# Side-chain requirements of a minibinder against a Pandoraea DUF4180 protein

The site considered here, on a DUF4180 domain-containing protein from Pandoraea, places aromatic and aliphatic side chains among amides and carboxylates. A binder has to cover the nonpolar surface without depriving the neighbouring polar groups of partners. Substitutions in an 86-residue minibinder are compared one at a time with the working design, meaning the best variant up to that point. All structures and effects on binding are computed, not measured.

Target sequence: MPQALNPRDEIIAIDNVPLLVWNAPANAIAREADVNELLAAAWENDVTWVAVHTDVLHDDFYRLETGLAGAMLQKLVNYGVKLAVIGDITPWLARSEAFSAFVREANRGRTTAFTTTLEALKRHATKNL

Starting binder sequence: SREVEEMFARLARIIAAVLALLKAHPGMPPEDLQKLIEEIEALLEEVKALRNQRLINMARFIADMFRKRKSIQERREAGEGVPPPQ

Here is the predicted structure of the unmutated complex.
Amino acid sequence: MPQALNPRDEIIAIDNVPLLVWNAPANAIAREADVNELLAAAWENDVTWVAVHTDVLHDDFYRLETGLAGAMLQKLVNYGVKLAVIGDITPWLARSEAFSAFVREANRGRTTAFTTTLEALKRHATKNL
Amino acid sequence: SREVEEMFARLARIIAAVLALLKAHPGMPPEDLQKLIEEIEALLEEVKALRNQRLINMARFIADMFRKRKSIQERREAGEGVPPPQ
Repeated sequence: MPQALNPRDEIIAIDNVPLLVWNAPANAIAREADVNELLAAAWENDVTWVAVHTDVLHDDFYRLETGLAGAMLQKLVNYGVKLAVIGDITPWLARSEAFSAFVREANRGRTTAFTTTLEALKRHATKNL
Repeated sequence: SREVEEMFARLARIIAAVLALLKAHPGMPPEDLQKLIEEIEALLEEVKALRNQRLINMARFIADMFRKRKSIQERREAGEGVPPPQ
């Protein structure tokens, strides 16, 4: 398993697909332009999948009306990088049916996954990655 | 292949340099950005010959960063040009 270039980050394998766990600080992605650093990290580590913990994404990501999630995910799709969001998103699911529907649709697709743990991501990956 | 690996390393270095350049020069003029766009478009043609989608996405990302910055700078320059009173 190759090691991540940044010692705070990890590269793991899920079904033999390498994935970067990007351990950026809380709220590191608060604007669409911040996604450029995530893309650069994916390419520097030669991975297609990047996982971030829920707190790396600013609250605006989870509030669909801000447009951040849509802009970010479209940019990732445009450049061929896929995203896993790892952690507990129950509070945002409970407050927004639109966000709940968005998460369900993302988890049915092949470009974005929302799971509670990396272990759960491995189970999700067997069906959808 | 060796050609794909060499281009990957080249594009990765260019991406790091472009991110640093655009941060260091927030007011870069549109004409300078246009020259950079032309250079990256030439590189993109070389990259397309390798038929590797990841390399193409990397090269397109560079071009798109320059194009977006150029568009921002053009709007700023147009906003600085105040038309005569009507």

In the starting model, the binder presents its first and third helices to the target. They meet a helical surface that includes target Asn36, Leu39, Ala40, Trp43, Asn78 and Tyr79, with target Asp46 in an adjoining loop.

## The contact helices and the scaffold behind them

Trial 1 makes Ile15Leu in the binder's first helix, where isoleucine rests against target Ala40 and Trp43. The substitution leaves a much weaker predicted binder. The variant cannot be placed reliably on the target, so its contacts are unknown. Because leucine matches isoleucine in size and nonpolar character, the position of the branch probably matters.

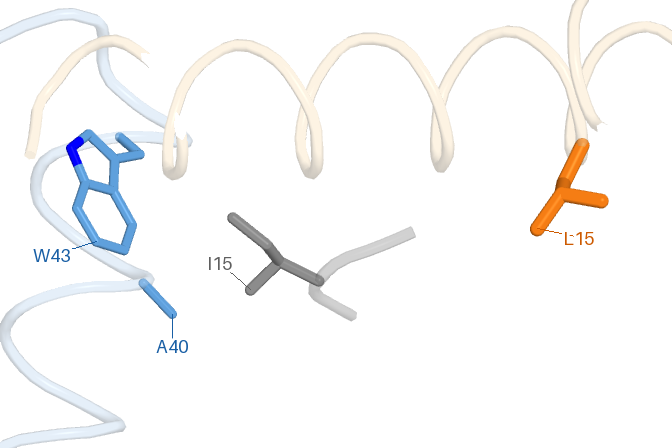
Ile15Leu laid onto the earlier design's pose beside target Ala40 and Trp43, with the old side chain gray, the new one orange and target residues blue. Throughout, dashed lines are the polar contacts of just the one model drawn; the description keeps to bonds found in a majority of the models.

Trial 2 makes Asp64His in the binder's third helix, replacing a carboxylate that hydrogen bonds to target Tyr79. Grafting it onto the working design greatly loosens the modelled grip. No dependable arrangement of the complex emerges. Aspartate is a compact acceptor for a tyrosine hydroxyl, and the bulkier imidazole may be unable to reproduce that geometry.

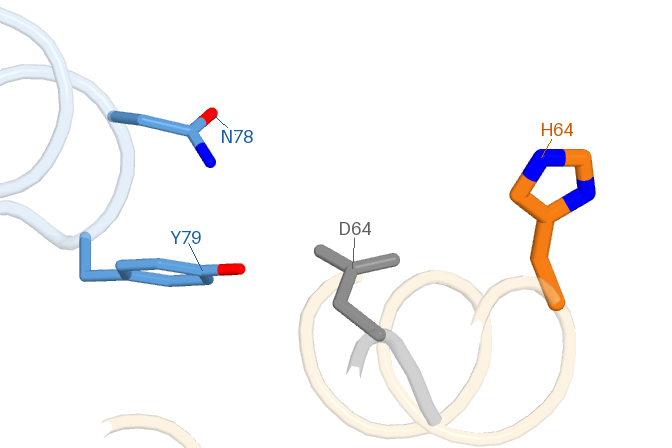
Asp64His superimposed on the earlier design's pose, with target Asn78 and Tyr79.

Trial 3 makes Ile72Asp farther along the binder's third helix, at a residue with no persistent target contact. The outcome is a predicted gain in binding, and the substitution is carried forward. Aspartate also stays clear of the target, while a salt bridge between binder Lys68 and target Glu32 disappears. These contacts do not explain the gain.

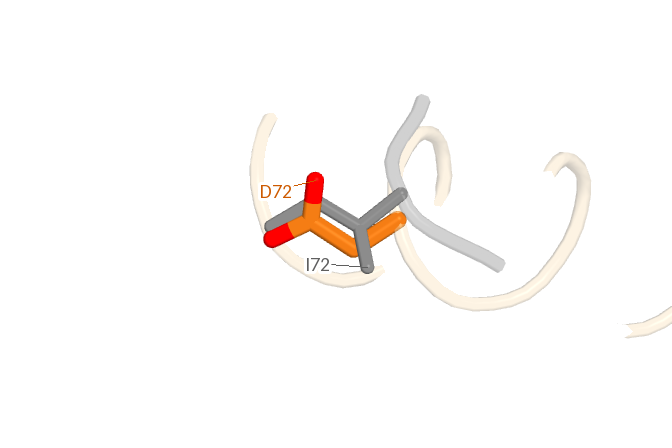
Ile72Asp, with no target residue near enough to draw.

Trial 4 makes Ile15Ser, putting a small hydroxyl side chain where the binder meets target Ala40 and Trp43. This is expected to weaken the complex severely. Serine keeps no lasting hold on the target, and new packing elsewhere (binder Leu19, Arg54 and Asp64 against target Asn36, Thr48 and Tyr79, respectively) does not compensate. Together with the leucine result, this suggests that the patch needs both the nonpolar bulk and the shape of isoleucine.

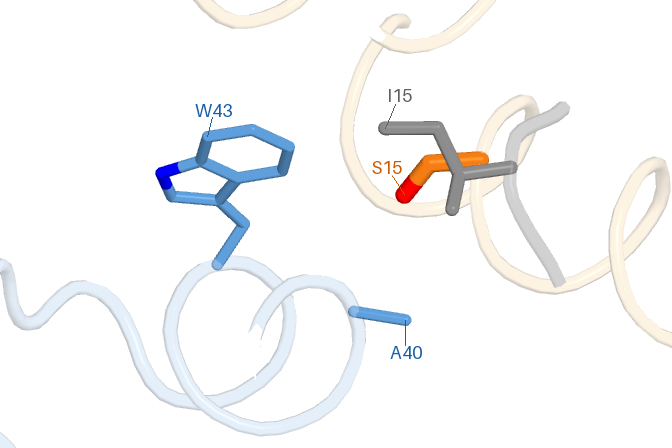
Ile15Ser beside target Ala40 and Trp43.

Trial 5 makes Ile40Ala in the binder's second helix, where isoleucine does not consistently engage the target. When it is introduced, predicted binding improves, and it joins Ile72Asp in the working design. Alanine makes no regular contact either, but binder Leu19 and Met65 now both lie against target Asn36. The smaller side chain may act indirectly, letting the contact helices settle differently.

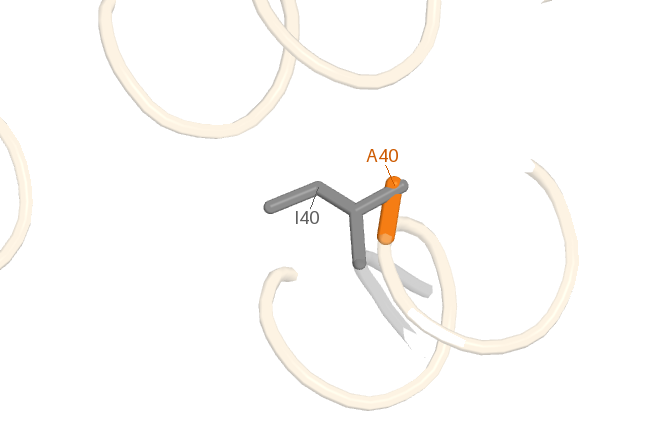
Ile40Ala in the binder, with no target residue within drawing range.

## The polar borders at target Asn78 and Asp46

Trial 6 makes Arg60Lys in the binder's third helix, where arginine hydrogen bonds to both the backbone and the side chain of target Asn78. The substitution leaves the binder far weaker in the model. Lysine only grazes target Asn78 and Tyr79. Since the positive charge is retained, the loss probably reflects the reach and hydrogen-bonding geometry of the guanidinium group.

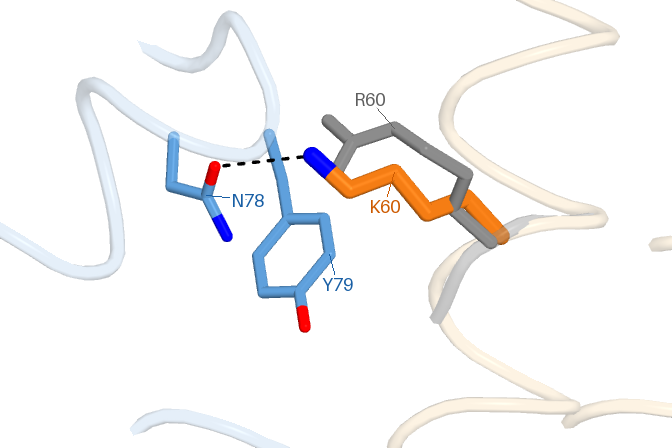
Arg60Lys beside target Asn78 and Tyr79.

Trial 7 makes Phe8Lys in the binder's first helix, replacing a ring that leans on target Trp43 and Asp46. Grafting it onto the working design improves the predicted grip, and it is retained. Lysine gives up Trp43 but lies along Asp46 and forms a salt bridge with it. Elsewhere, binder Arg60 and Asp64 gain packing against target Tyr79, and binder Glu5 comes close to the similarly charged Asp46. An amine likely suits this carboxylate better than a phenyl ring does, enough to outweigh any repulsion from Glu5.

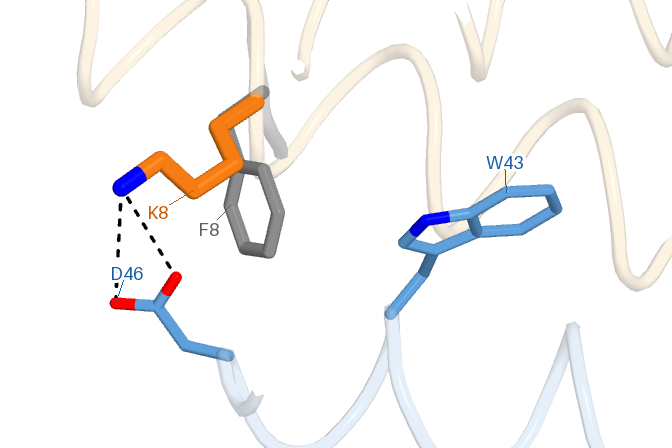
Phe8Lys beside target Trp43 and Asp46.

## The surface around target Asn36 and the binder's third helix

Trial 8 makes Leu19Asn in the binder's first helix, where leucine covers target Asn36. The computed outcome is a large loss of binding. Asparagine merely brushes target Asn36 and Ala40, and binder Met65 and Arg60 lose their packing against target Asn36 and Tyr79, respectively. Although the target residue is polar, it appears to serve as a packing surface that a second amide covers poorly.

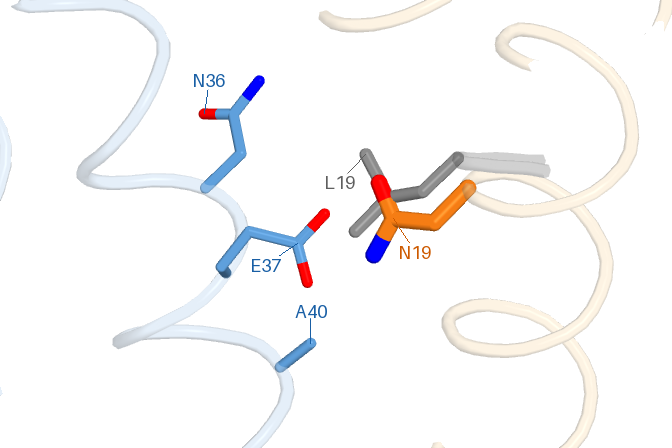
Leu19Asn beside target Asn36, Glu37 and Ala40.

Trial 9 makes Phe61Asp in the binder's third helix, where the ring spans target Asn36, Leu39, Trp43 and Tyr79. The substitution is expected to weaken the complex greatly. The model finds no trustworthy binding orientation. The likely cause is the loss of central packing, compounded by the cost of burying a charge against mostly nonpolar side chains.

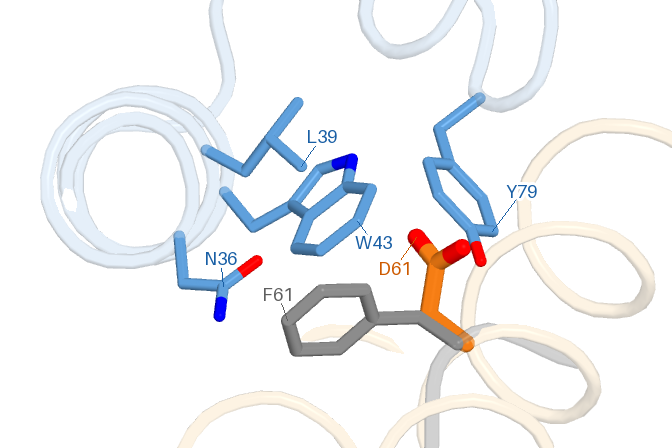
Phe61Asp laid onto the earlier design's pose, with target Asn36, Leu39, Trp43 and Tyr79.

Trial 10 makes Met65Asp one turn along the same binder helix, where methionine rests on target Asn36. When it enters the working design, predicted binding falls sharply. The placement of the variant is too uncertain for contacts to be assigned. As at binder position 19, a short polar group seems a poor replacement for nonpolar cover over Asn36.

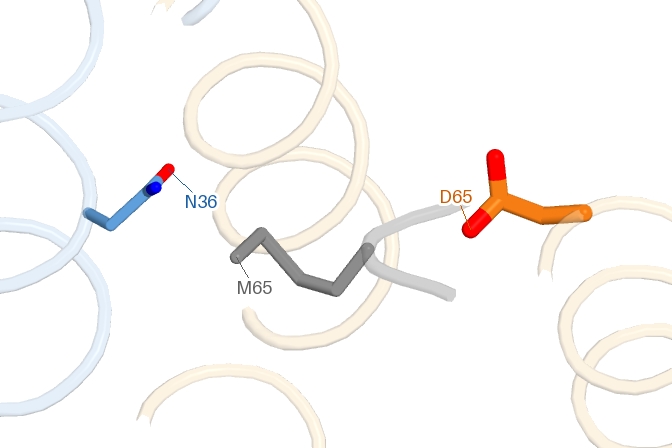
Met65Asp superimposed on the earlier design's pose, with target Asn36.

Trial 11 makes Phe61Leu, placing an aliphatic side chain where the binder's ring contacts target Asn36, Leu39, Trp43 and Tyr79. It leaves a weaker predicted binder, though the loss is smaller than with aspartate. Leucine keeps Leu39, Trp43 and Tyr79 but misses Asn36. Among other shifts, binder Leu19 also leaves Asn36, binder Lys8 loses its packing against target Asp46, and binder Arg54 gains contact with Trp43. Nonpolar character apparently does part of the job, while the larger ring is needed to span the patch.

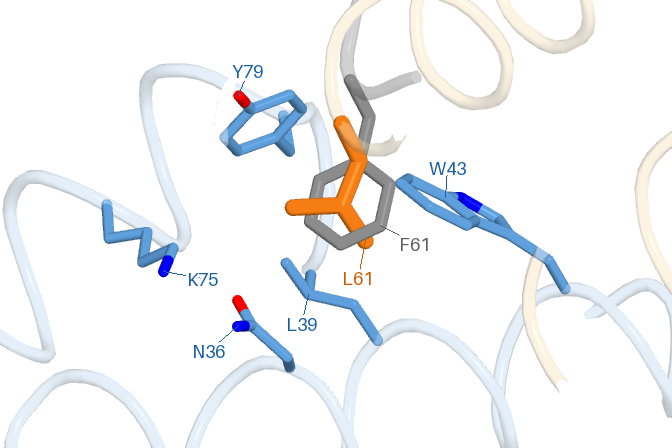
Phe61Leu among target Asn36, Leu39, Trp43, Lys75 and Tyr79.

Trial 12 makes Ser71Asp in the binder's third helix, at a residue with no sustained target contact. Grafting it onto the working design leaves the modelled grip about the same, and serine stays. Aspartate likewise finds no partner on the target. This suggests that the gain at neighbouring position 72 is not simply a benefit of added negative charge.

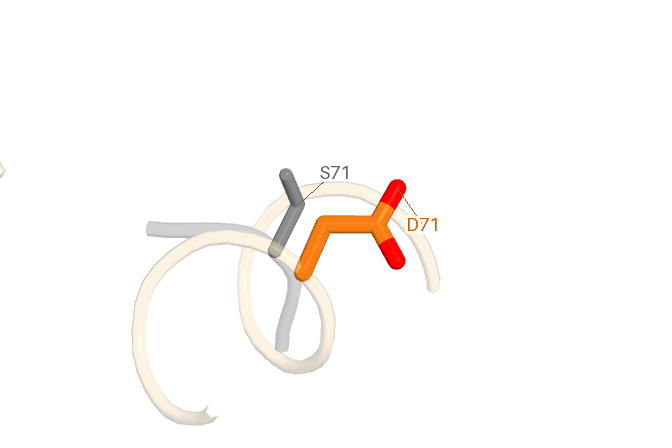
Ser71Asp, with no target residue close enough to show.

## The flanks of target Tyr79 and Trp43

Trial 13 makes Arg60Met, replacing the binder arginine that hydrogen bonds to target Asn78 and now also lies against Tyr79. The outcome is a predicted loss of binding. Methionine makes only glancing contact with Tyr79 and none of the bonds to Asn78. Neither a long neutral chain nor lysine's charge replaces arginine, which points to its hydrogen bonds. The contacts do not show why methionine costs less than lysine.

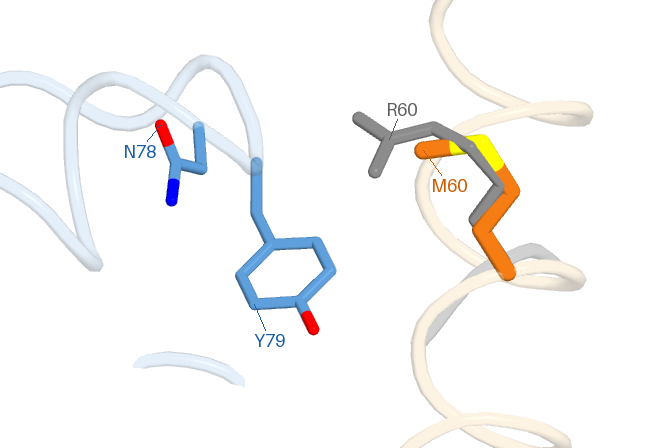
Arg60Met beside target Asn78 and Tyr79.

Trial 14 makes Arg54Lys in the binder's third helix, where arginine forms a salt bridge with target Asp46 and a hydrogen bond with Thr48. This is expected to leave the strength of the complex essentially unchanged, and it is not adopted. Lysine preserves the salt bridge but drops the bond to Thr48, which therefore seems to contribute little.

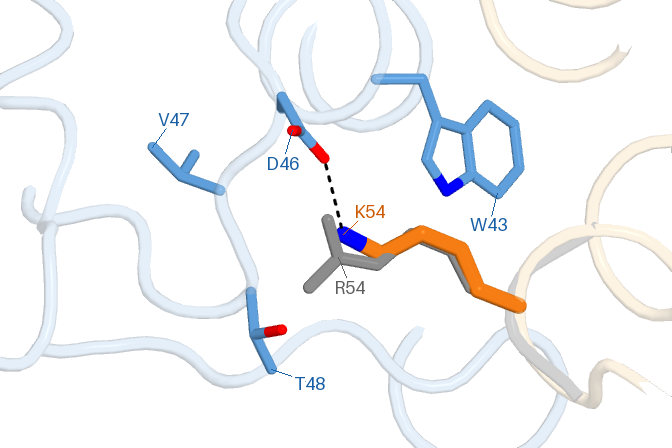
Arg54Lys beside target Trp43, Asp46, Val47 and Thr48.

Trial 15 makes Ala16Ile in the binder's first helix, where alanine just reaches target Glu44. When it is introduced, computed binding is much as before, so alanine remains. Isoleucine has the same marginal contact, and binder Asp64 loses its packing against target Tyr79. The position probably lies at the rim, where extra bulk fits but buries little.

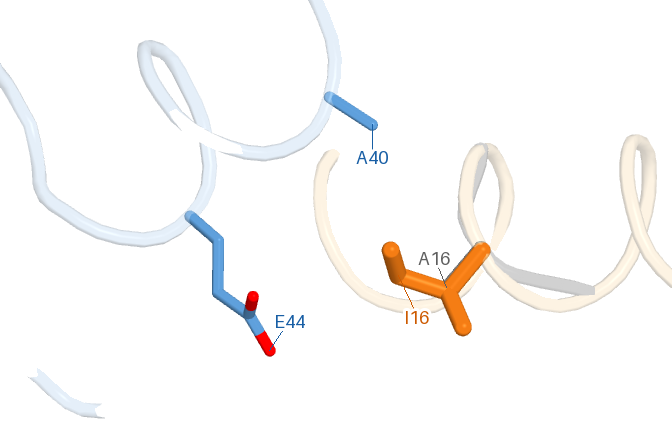
Ala16Ile beside target Ala40 and Glu44.

Trial 16 makes Lys8Tyr, replacing the binder lysine that lies along target Asp46 and pairs with its charge. The substitution leaves the binder weaker by prediction, and lysine is kept. Tyrosine contacts target Trp43 and Asp46, hydrogen bonding to the backbone of the former and to the latter. The salt bridge is gone, binder Glu5 no longer sits near Asp46, and binder Asp64 loses its packing against target Tyr79. With lysine ahead of both phenylalanine and tyrosine, charge pairing appears to be worth more here than aromatic packing.

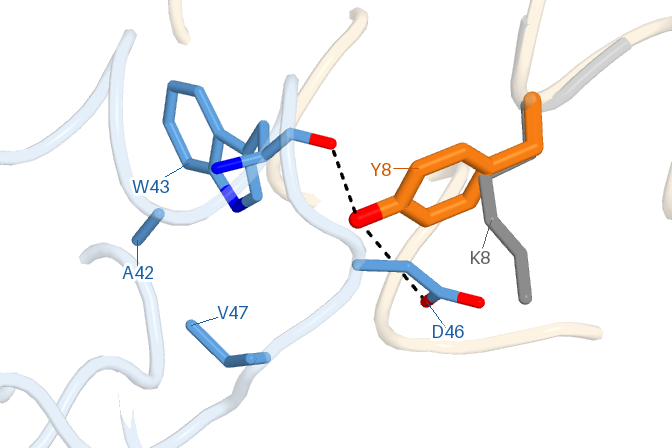
Lys8Tyr beside target Ala42, Trp43, Asp46 and Val47.

Trial 17 makes Arg54Tyr, exchanging the binder arginine that links target Asp46 and Thr48 for a neutral ring. Grafting it onto the working design leaves the predicted grip about unchanged, and arginine stays. Tyrosine lies across target Trp43, Asp46, Val47 and Thr48 and hydrogen bonds to the Val47 backbone. This broader contact plausibly offsets the lost salt bridge, so the position can be filled in more than one way.

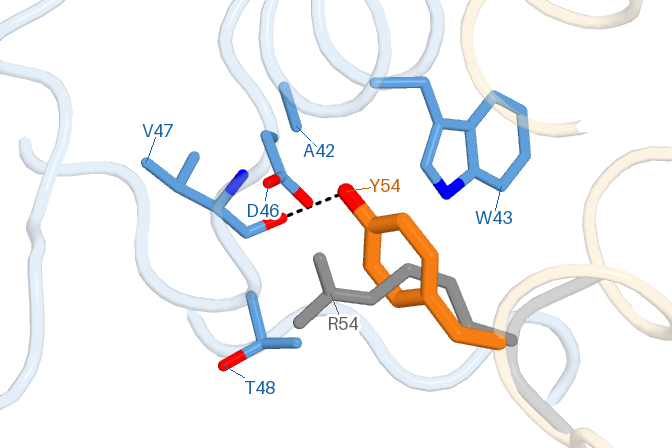
Arg54Tyr beside target Ala42, Trp43, Asp46, Val47 and Thr48.

## The interface as a whole

The best design of the series carries Phe8Lys+Ile40Ala+Ile72Asp. Its predicted binding is far better than that of the starting design, and its interface is modelled with confidence.

Final binder sequence: SREVEEMKARLARIIAAVLALLKAHPGMPPEDLQKLIEEAEALLEEVKALRNQRLINMARFIADMFRKRKSDQERREAGEGVPPPQ

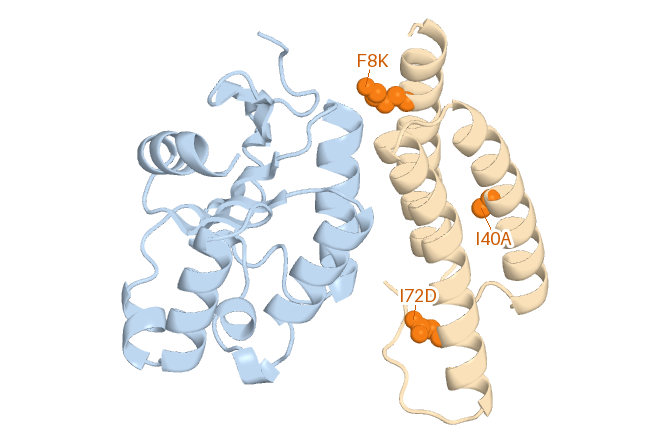
The whole final complex, with the target pale blue, the binder pale orange and the side chains that differ from the start as orange spheres.

The predictions favor a closely fitted nonpolar centre. On the binder, this means phenylalanine at 61 across target Asn36, Leu39, Trp43 and Tyr79, isoleucine at 15 against target Ala40 and Trp43, and leucine at 19 and methionine at 65 over target Asn36. Around that centre they favor specific polar partners: arginine at 60 for target Asn78, aspartate at 64 for target Tyr79, and lysine at 8 for target Asp46. Away from the interface, alanine at binder position 40 and aspartate at 72 are each preferred to isoleucine, for reasons that remain uncertain.

Binder position 54 accepts arginine, lysine or tyrosine, and positions 16 and 71 tolerate the substitutions tried. The predictions argue against short polar or acidic residues in the nonpolar centre, an aromatic ring in place of Lys8, histidine at 64 and methionine at 60. They also discourage seemingly conservative exchanges where shape or hydrogen-bond geometry appears to matter, namely leucine at 15 or 61 and lysine at 60.